# Design review: a minibinder against YceD

The target is the large ribosomal RNA subunit accumulation protein YceD, from Pseudomonadota.

Target sequence: MLERPVVAPSEFAEKSRCWEGNTMVGDFERLAQEFVNPEAMLQFRVCGGQDARGRPQLRCSVKGSVEMQCQRCLQPVRVAVDSDRLLYLAASEAEADRLETALADEDIEVIVADLDLDLAGVVEDEVLLSLPIVPVHANCSMAPGADA

Starting binder sequence: QPEKENFIFKEKLRRLESLFPDKDEFVQFIKRMIRRYRRIRKSHGGDDSPRTEEYIFLRIIIRYLKKKLK

Backbone model:
């Protein structure tokens, strides 16, 4: 059973706390039906921190190898999940917009979290953002299933 | 063929929306997706980059977001 920690964002960042694990990708509720193989292992890590100006941030990494249904041949296609992102924490949409403008040249993203931060949700979002839009094999043809 | 691609991308967007408990959370996710795809395109030459699945999907996402925000 996957624990879903909900934390205070500013405290998590200020204390440099981490939440990490290695579990079946299907144990994440929003990922359970996205993959042919929900038993595939997903390694994840979410750590709080601050930048040089004391701005709260998270570093989120996810790593795994999953299978999705190829949209051309309908057979499984292997998809690498391999991401490591720096996310700024904003208390409001207005603050998020200001940060995105101020840091437009940086390879960062901003998430809005005022009172509560669902760490499992952060991992789920990162996995979803890492997936191909249309999973397909590089080379495949229509499945011979048309002659079933 | 462009009609099949639009359908696939719209279906992807619909499926993503179903994974969020409310509209505001989905809108925040979509804003991140827009930013991520824009940064990918900028790192590959911006407007000079080839039209890709990310570019096509980005246009669909932006249209969806404009409708939700009115």
């Amino acid at each position: 059973m996957l624990e879903r920690p909900v934390v205070a964002p500013s405290e998590f960042a200020e204390k440099s706390r981490c939440w990490e694990g290695n579990t079946m990708v299907g144990d994440f509720e929003r990922l359970a039906q996205e993959f042919v193989n929900p038993e595939a292992m997903l390694q994840f890590r979410v750590c709080g921190g601050q930048d040089a100006r004391g701005r709260p941030q998270l570093r989120c990494s996810v790593k795994g190898s999953v299978e999705m249904q190829c949209q051309r041949c309908l057979q499984p296609v292997r998809v690498a999940v391999d991401s490591d992102r720096l996310l700024y924490l904003a208390a409001s949409e207005a603050e998020a917009d200001r940060l995105e403008t101020a840091l437009a040249d940086e390879d960062i993203e901003v998430i809005v979290a005022d009172l509560d931060l669902d760490l499992a949700g952060v991992v789920e979002d990162e996995v979803l953002l890492s997936l191909p839009i249309v999973p397909v094999h590089a080379n495949c043809s229509m499945a011979p299933g048309a002659d079933a | 063929q462009p009609e099949k691609e639009n359908f696939i991308f719209k279906e992807k967007l619909r499926r993503l929306e179903s994974l969020f408990p409310d509209k505001d959370e989905f809108v925040q996710f979509i804003k991140r997706m827009i930013r991520r795809y824009r940064r990918i395109r900028k790192s590959h030459g911006g407007d000079d980059s080839p039209r890709t699945e990310e570019y096509i999907f980005l246009r669909i996402i932006i249209r969806y977001l404009k409708k939700k925000l009115k």

Every structure and binding outcome here is a computed prediction, with no experimental measurement behind it.

## Round 1: K4L+I8Q+F9T+R39K

In the binder's first helix, K4 has no steady partner, I8 touches target V134, and F9 covers target I133 and V134. In its second helix, R39 pairs with target D107 and hydrogen-bonds to the nearby backbone. Once these changes are introduced, the predicted interaction strengthens, and the variant becomes the template, the design on which further changes are made.

Q8 keeps target V134 and adds a hydrogen bond to the backbone of target Q71. T9 retains target I133, K39 retains D107, and L4 grazes M142. The new hydrogen bond may help, but no change is isolated.

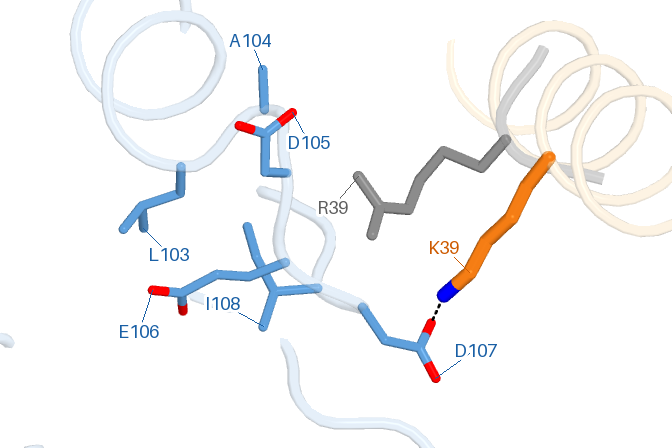
R39K beside target residues L103 to I108, with the old side chain gray, the new one orange and the target's residues blue. Each close-up shows one of several predicted models, with close polar atoms joined by dashes; the discussion ignores those that don't recur across predictions.

## Round 2: F29Y+R32K

In the second helix, F29 rests against target D125, L128 and L129, while R32 forms salt bridges with target E109, D125 and E126. The variant is predicted to be a far worse binder than the template.

The pose shifts, Y29 loses target D125, and K32 keeps only target L129. Lysine may be unable to span the acidic cluster as arginine does, or the added hydroxyl may fit poorly.

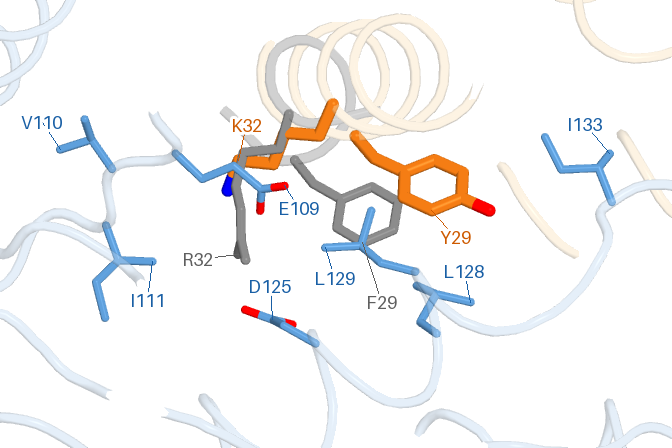
R32K and F29Y near target E109, D125, L128 and L129.

## Round 3: E5L+K12R

In the first helix, E5 has no lasting contact and K12 leans on target I133. Carrying both changes, the binder improves in predicted binding and becomes the new template.

L5 reaches target V134, while R12 keeps target I133 and adds a salt bridge to target E34. Leucine suits a nonpolar neighbor and arginine offers a longer reach toward an acid, so either could account for the gain.

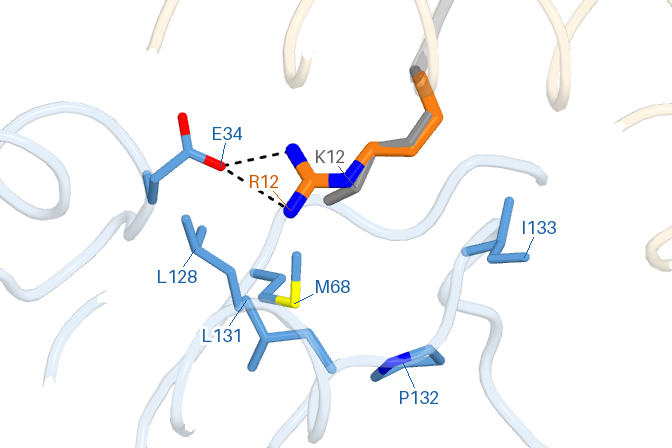
K12R near target E34 and I133.

## Round 4: L5A+R15Q+F20M+Y37S

Binder L5 touches target V134, R15 pairs with target E34, loop residue F20 skims target R30 and D125, and Y37 meets target I133. With these changes, the modelled interaction weakens.

A5 and S37 lose their contacts, Q15 trades the salt bridge for a hydrogen bond, and M20 stays peripheral. Reduced coverage of target I133 and V134 is a plausible cause.

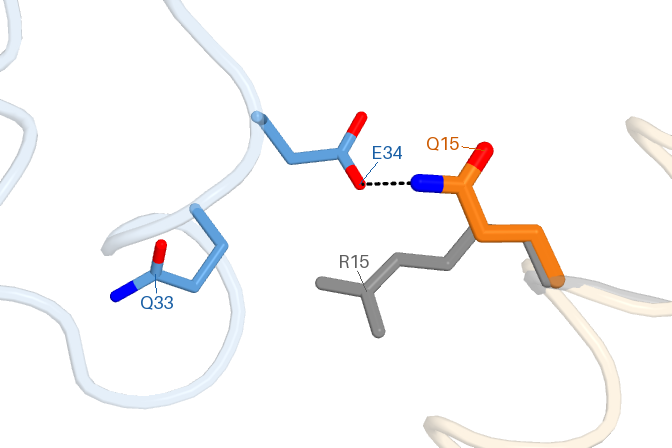
R15Q beside target Q33 and E34.

## Round 5: R15A+M33L+R36N+F57Y

Binder R15 pairs with target E34, M33 touches target L129, and R36 bridges target E109 and E126. From the third helix, F57 covers target I133 and V134. This variant is a far worse predicted binder than the template.

It cannot be placed reliably on the target, so its contacts are unknown. Removing two arginines that face acids may be costly, though the other changes could contribute.

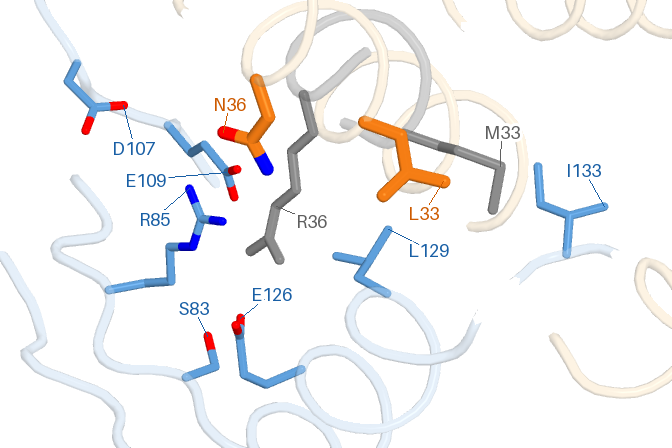
R36N and M33L, overlaid on the template's pose, near target R85, E109, E126 and L129.

## Round 6: Q8V+T9Y+R12K+R32M

Binder Q8 bonds to the backbone of target Q71, T9 and R12 touch target I133, and R12 and R32 both pair with target acids. Carrying these changes, the binder is severely impaired in predicted binding.

V8 and Y9 make nonpolar contacts, but the backbone bond disappears, K12 loses target E34, and M32 holds only target L129. The nonpolar contacts apparently cannot repay the polar losses.

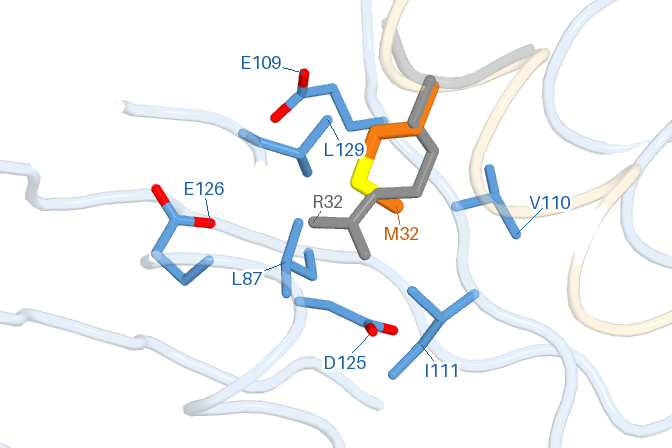
R32M near target E109, D125, E126 and L129.

## Round 7: Q1N+R15Q

The binder's terminal Q1 brushes target M142, and R15 forms a salt bridge with target E34. Once both are replaced, the predicted interaction persists essentially unaltered, and the template stays.

N1 has no steady partner and Q15 only grazes target E34. The salt bridge from position 15 therefore looks dispensable, which points to the other changes as the problem in round 4.

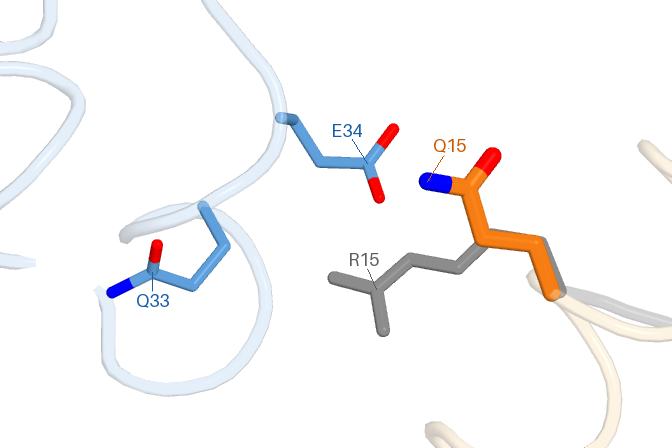
R15Q with target Q33 and E34.

## Round 8: R15L+F29V+R32V+M33V

Binder R15 faces target E34, while F29, R32 and M33 converge on target L129, with R32 also engaging the acidic cluster. The variant is computed to bind far worse than the template.

No dependable arrangement of the complex emerges. Valine is short and a relatively poor helix former, so three together could both hollow out the interface and unsettle the second helix.

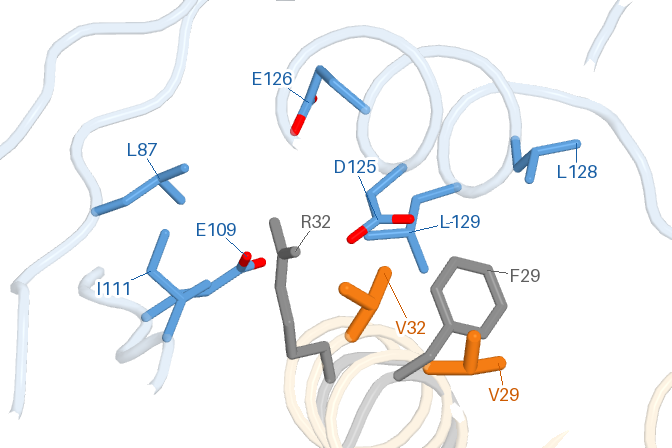
R32V and F29V, overlaid on the template's pose, near target D125, E126, L128 and L129.

## Round 9: T9L+R15Y+Q28Y+F29I

Binder T9 touches target I133, R15 pairs with target E34, Q28 hydrogen-bonds to target E93, and F29 lies against the target helix bearing L128 and L129. With this set, the binder is greatly impaired in modelled binding.

L9 moves to target V134, Y15 hydrogen-bonds to target E34, and I29 keeps the phenylalanine's partners. Y28 loses target E93, and binder R32 loses its bridge to target E126. These losses may matter, as may the missing ring at position 29.

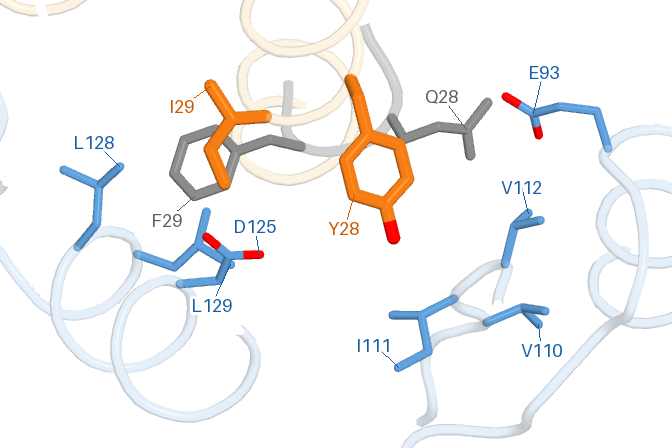
F29I and Q28Y near target E93, V112, D125, L128 and L129.

## Round 10: T9V+Q28F+R36M+I61V

Binder T9 and third-helix I61 touch target I133, Q28 bonds to target E93, and R36 bridges target E109 and E126 close to the positive R85. Once these changes are made, the predicted interaction weakens.

V9 keeps its contact, F28 finds target A96 and V112, V61 falls out of reach, and M36 forms no salt bridges. Any relief from repulsion by target R85 seems outweighed by the combined losses.

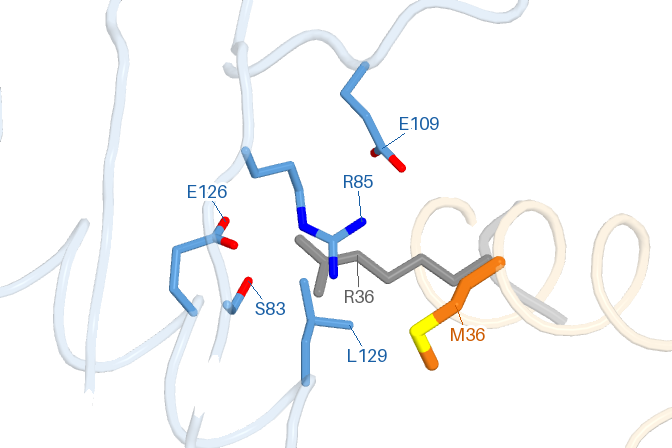
R36M near target R85, E109, E126 and L129.

## Round 11: R32L+R35K

Binder R32 engages target E109, D125 and E126, while R35, a helical turn away, lightly contacts target E100 and the following loop. The variant is expected to be a far worse binder than the template.

Its position on the target is uncertain, so no contacts explain the result. Losing both arginines may leave too little hydrogen bonding toward this acidic surface.

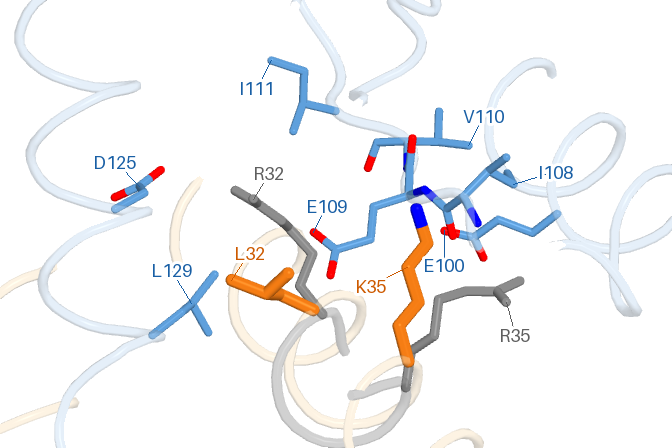
R32L and R35K, overlaid on the template's pose, near target E100, E109, D125 and L129.

## Round 12: R32L+K67E

Binder R32 sits in the target's acidic cluster, while K67 in the third helix has no steady contact. Carrying this pair, the binder is about unchanged in predicted binding, and the template is kept.

L32 lies against target E109 and L129, E67 stays free, and binder R35 gains salt bridges to target E100 and D107. R35 may be compensating in a way that lysine could not in round 11.

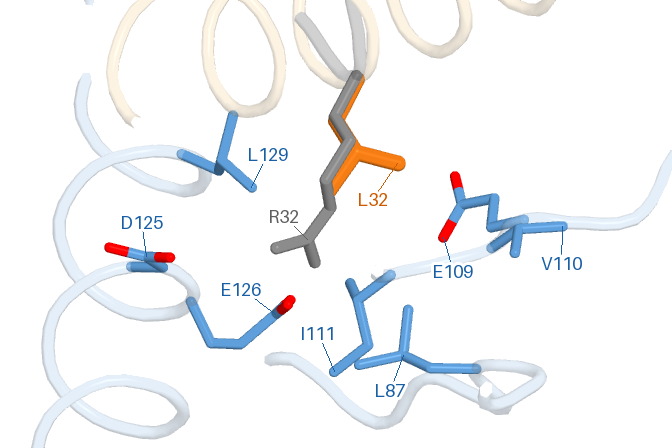
R32L near target E109, D125, E126 and L129.

## Round 13: K31R+M33L

In the second helix, K31 has no stable partner and M33 touches target L129. With both changes introduced, the modelled interaction holds at about the same strength, and neither is carried forward.

R31 remains unengaged, while L33 contacts target L129 and I133. Leucine appears to be an adequate nonpolar substitute, making it an unlikely sole cause of the drop in round 5.

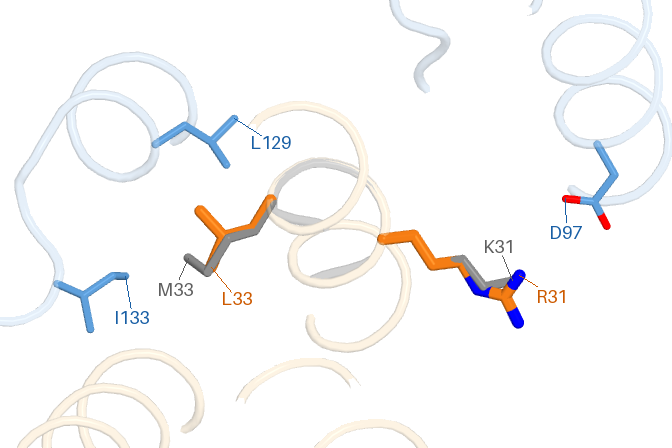
M33L and K31R with target D97, L129 and I133.

## Round 14: R32L+E54A

Binder R32 bridges the target's acids and touches its I111 and L129, while third-helix E54 makes no lasting contact. The variant is predicted to be about as good a binder as the template, which stays.

A54 is unengaged, L32 meets target E109 and L129, and binder R35 again pairs with target E100 and D107. This supports compensation by R35, although its bridge to D107 does not rescue the broader changes of round 6.

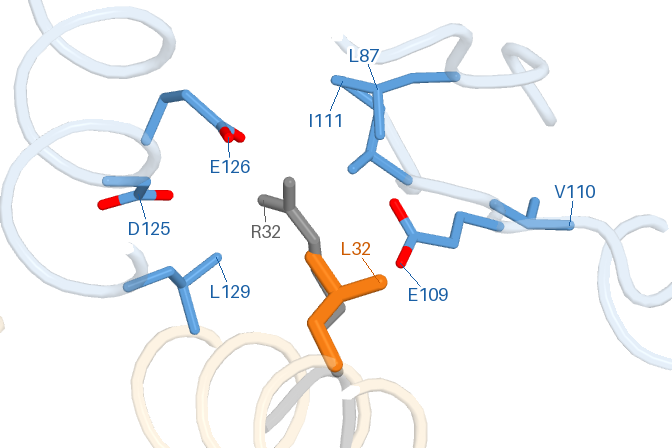
R32L among target E109, I111, D125, E126 and L129.

## Round 15: F29M+R35K+K42Y+F57M

Binder F29 covers target L128 and L129, F57 covers target I133 and V134, R35 skirts the target's acidic loop, and K42 has no steady partner. Carrying these changes, the binder is heavily impaired in computed binding.

No trustworthy pose is found. The loss of two aromatic rings could be responsible, as could R35K, which this variant shares with round 11.

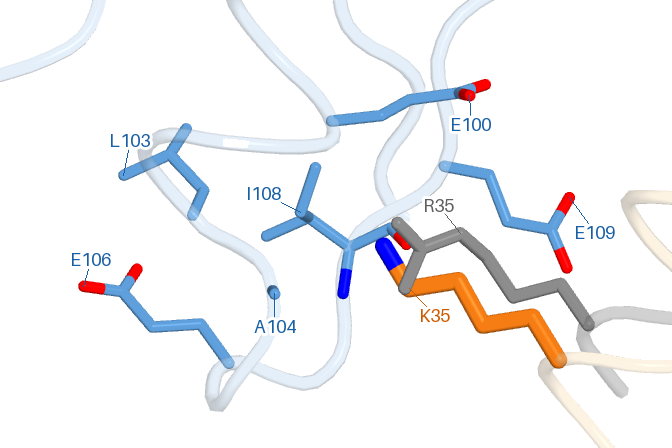
R35K, overlaid on the template's pose, near target E100, A104, E106, I108 and E109.

## Round 16: K31R+D47T

Neither binder K31 nor loop residue D47 contacts the target consistently. Once they are changed, the predicted interaction stays much as it was, and the template is retained.

R31 and T47 find no partners either, which probably explains the lack of effect.

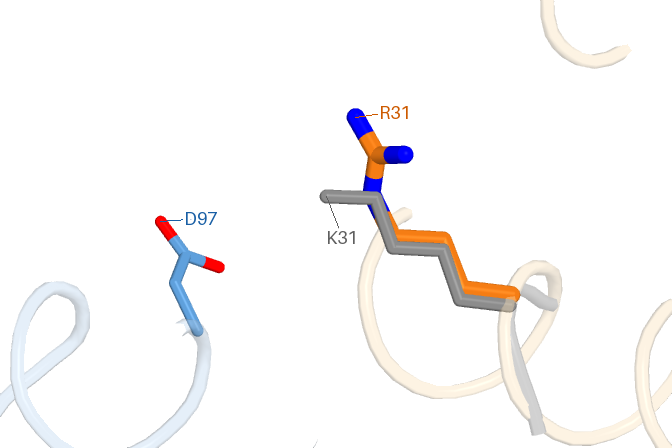
K31R with target D97.

## Round 17: P2A+M33L

Binder P2 starts the first helix without a steady contact, and M33 rests on target L129. The variant is modelled as roughly as good a binder as the template and does not replace it.

A2 remains free, and L33 again reaches target L129 and I133. As in round 13, either nonpolar side chain seems to serve.

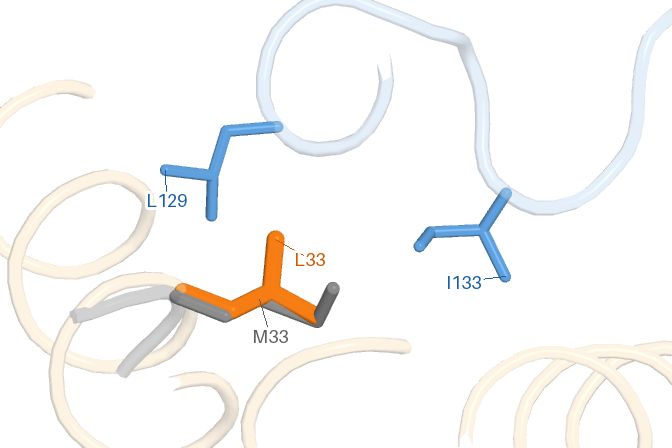
M33L beside target L129 and I133.

## The resulting design

The best predicted binder is the round 3 template, which carries K4L+E5L+I8Q+F9T+K12R+R39K relative to the start.

Final binder sequence: QPELLNFQTKERLRRLESLFPDKDEFVQFIKRMIRRYRKIRKSHGGDDSPRTEEYIFLRIIIRYLKKKLK

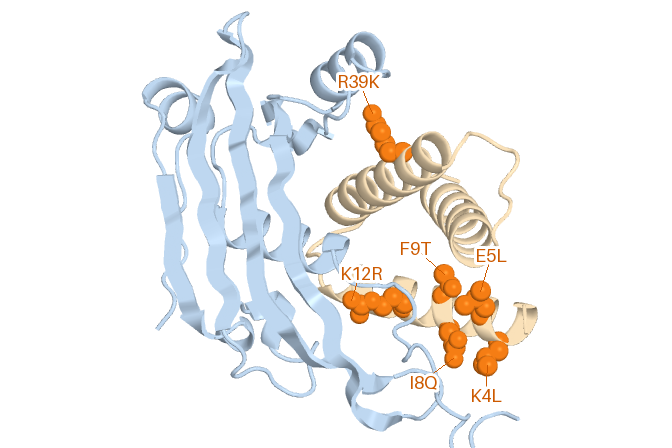
The whole final complex, with the target pale blue, the binder pale orange and side chains that differ from the start as orange spheres.

## What YceD wants from a binder

The predictions favor nonpolar coverage of two target patches. Target L128 and L129 are met by binder L16, L19, F29 and M33, with leucine also acceptable at 33. Target I133 and V134 are met by binder L5, Y37, F57 and I61, alongside Q8, T9 and R12. Every variant replacing F29 or F57 fares far worse, though always with other changes present, so phenylalanine is the safer choice at both.

Around these patches, the predictions favor glutamine at binder positions 8 and 28, for hydrogen bonds to target Q71 and E93. They favor arginine at 12 for target E34, and at 32 and 36 for the target's acidic cluster of E109, D125 and E126. Leucine is tolerated at 32 in variants that keep R35 and leave the rest of the interface alone. Glutamine is tolerated at 15, and the changes tried at 1, 2, 31, 47, 54 and 67 show little apparent effect.

The predictions argue against replacing R32 and R35 together, shrinking several nonpolar contact residues at once, or giving up several hydrogen bonds and salt bridges for nonpolar bulk.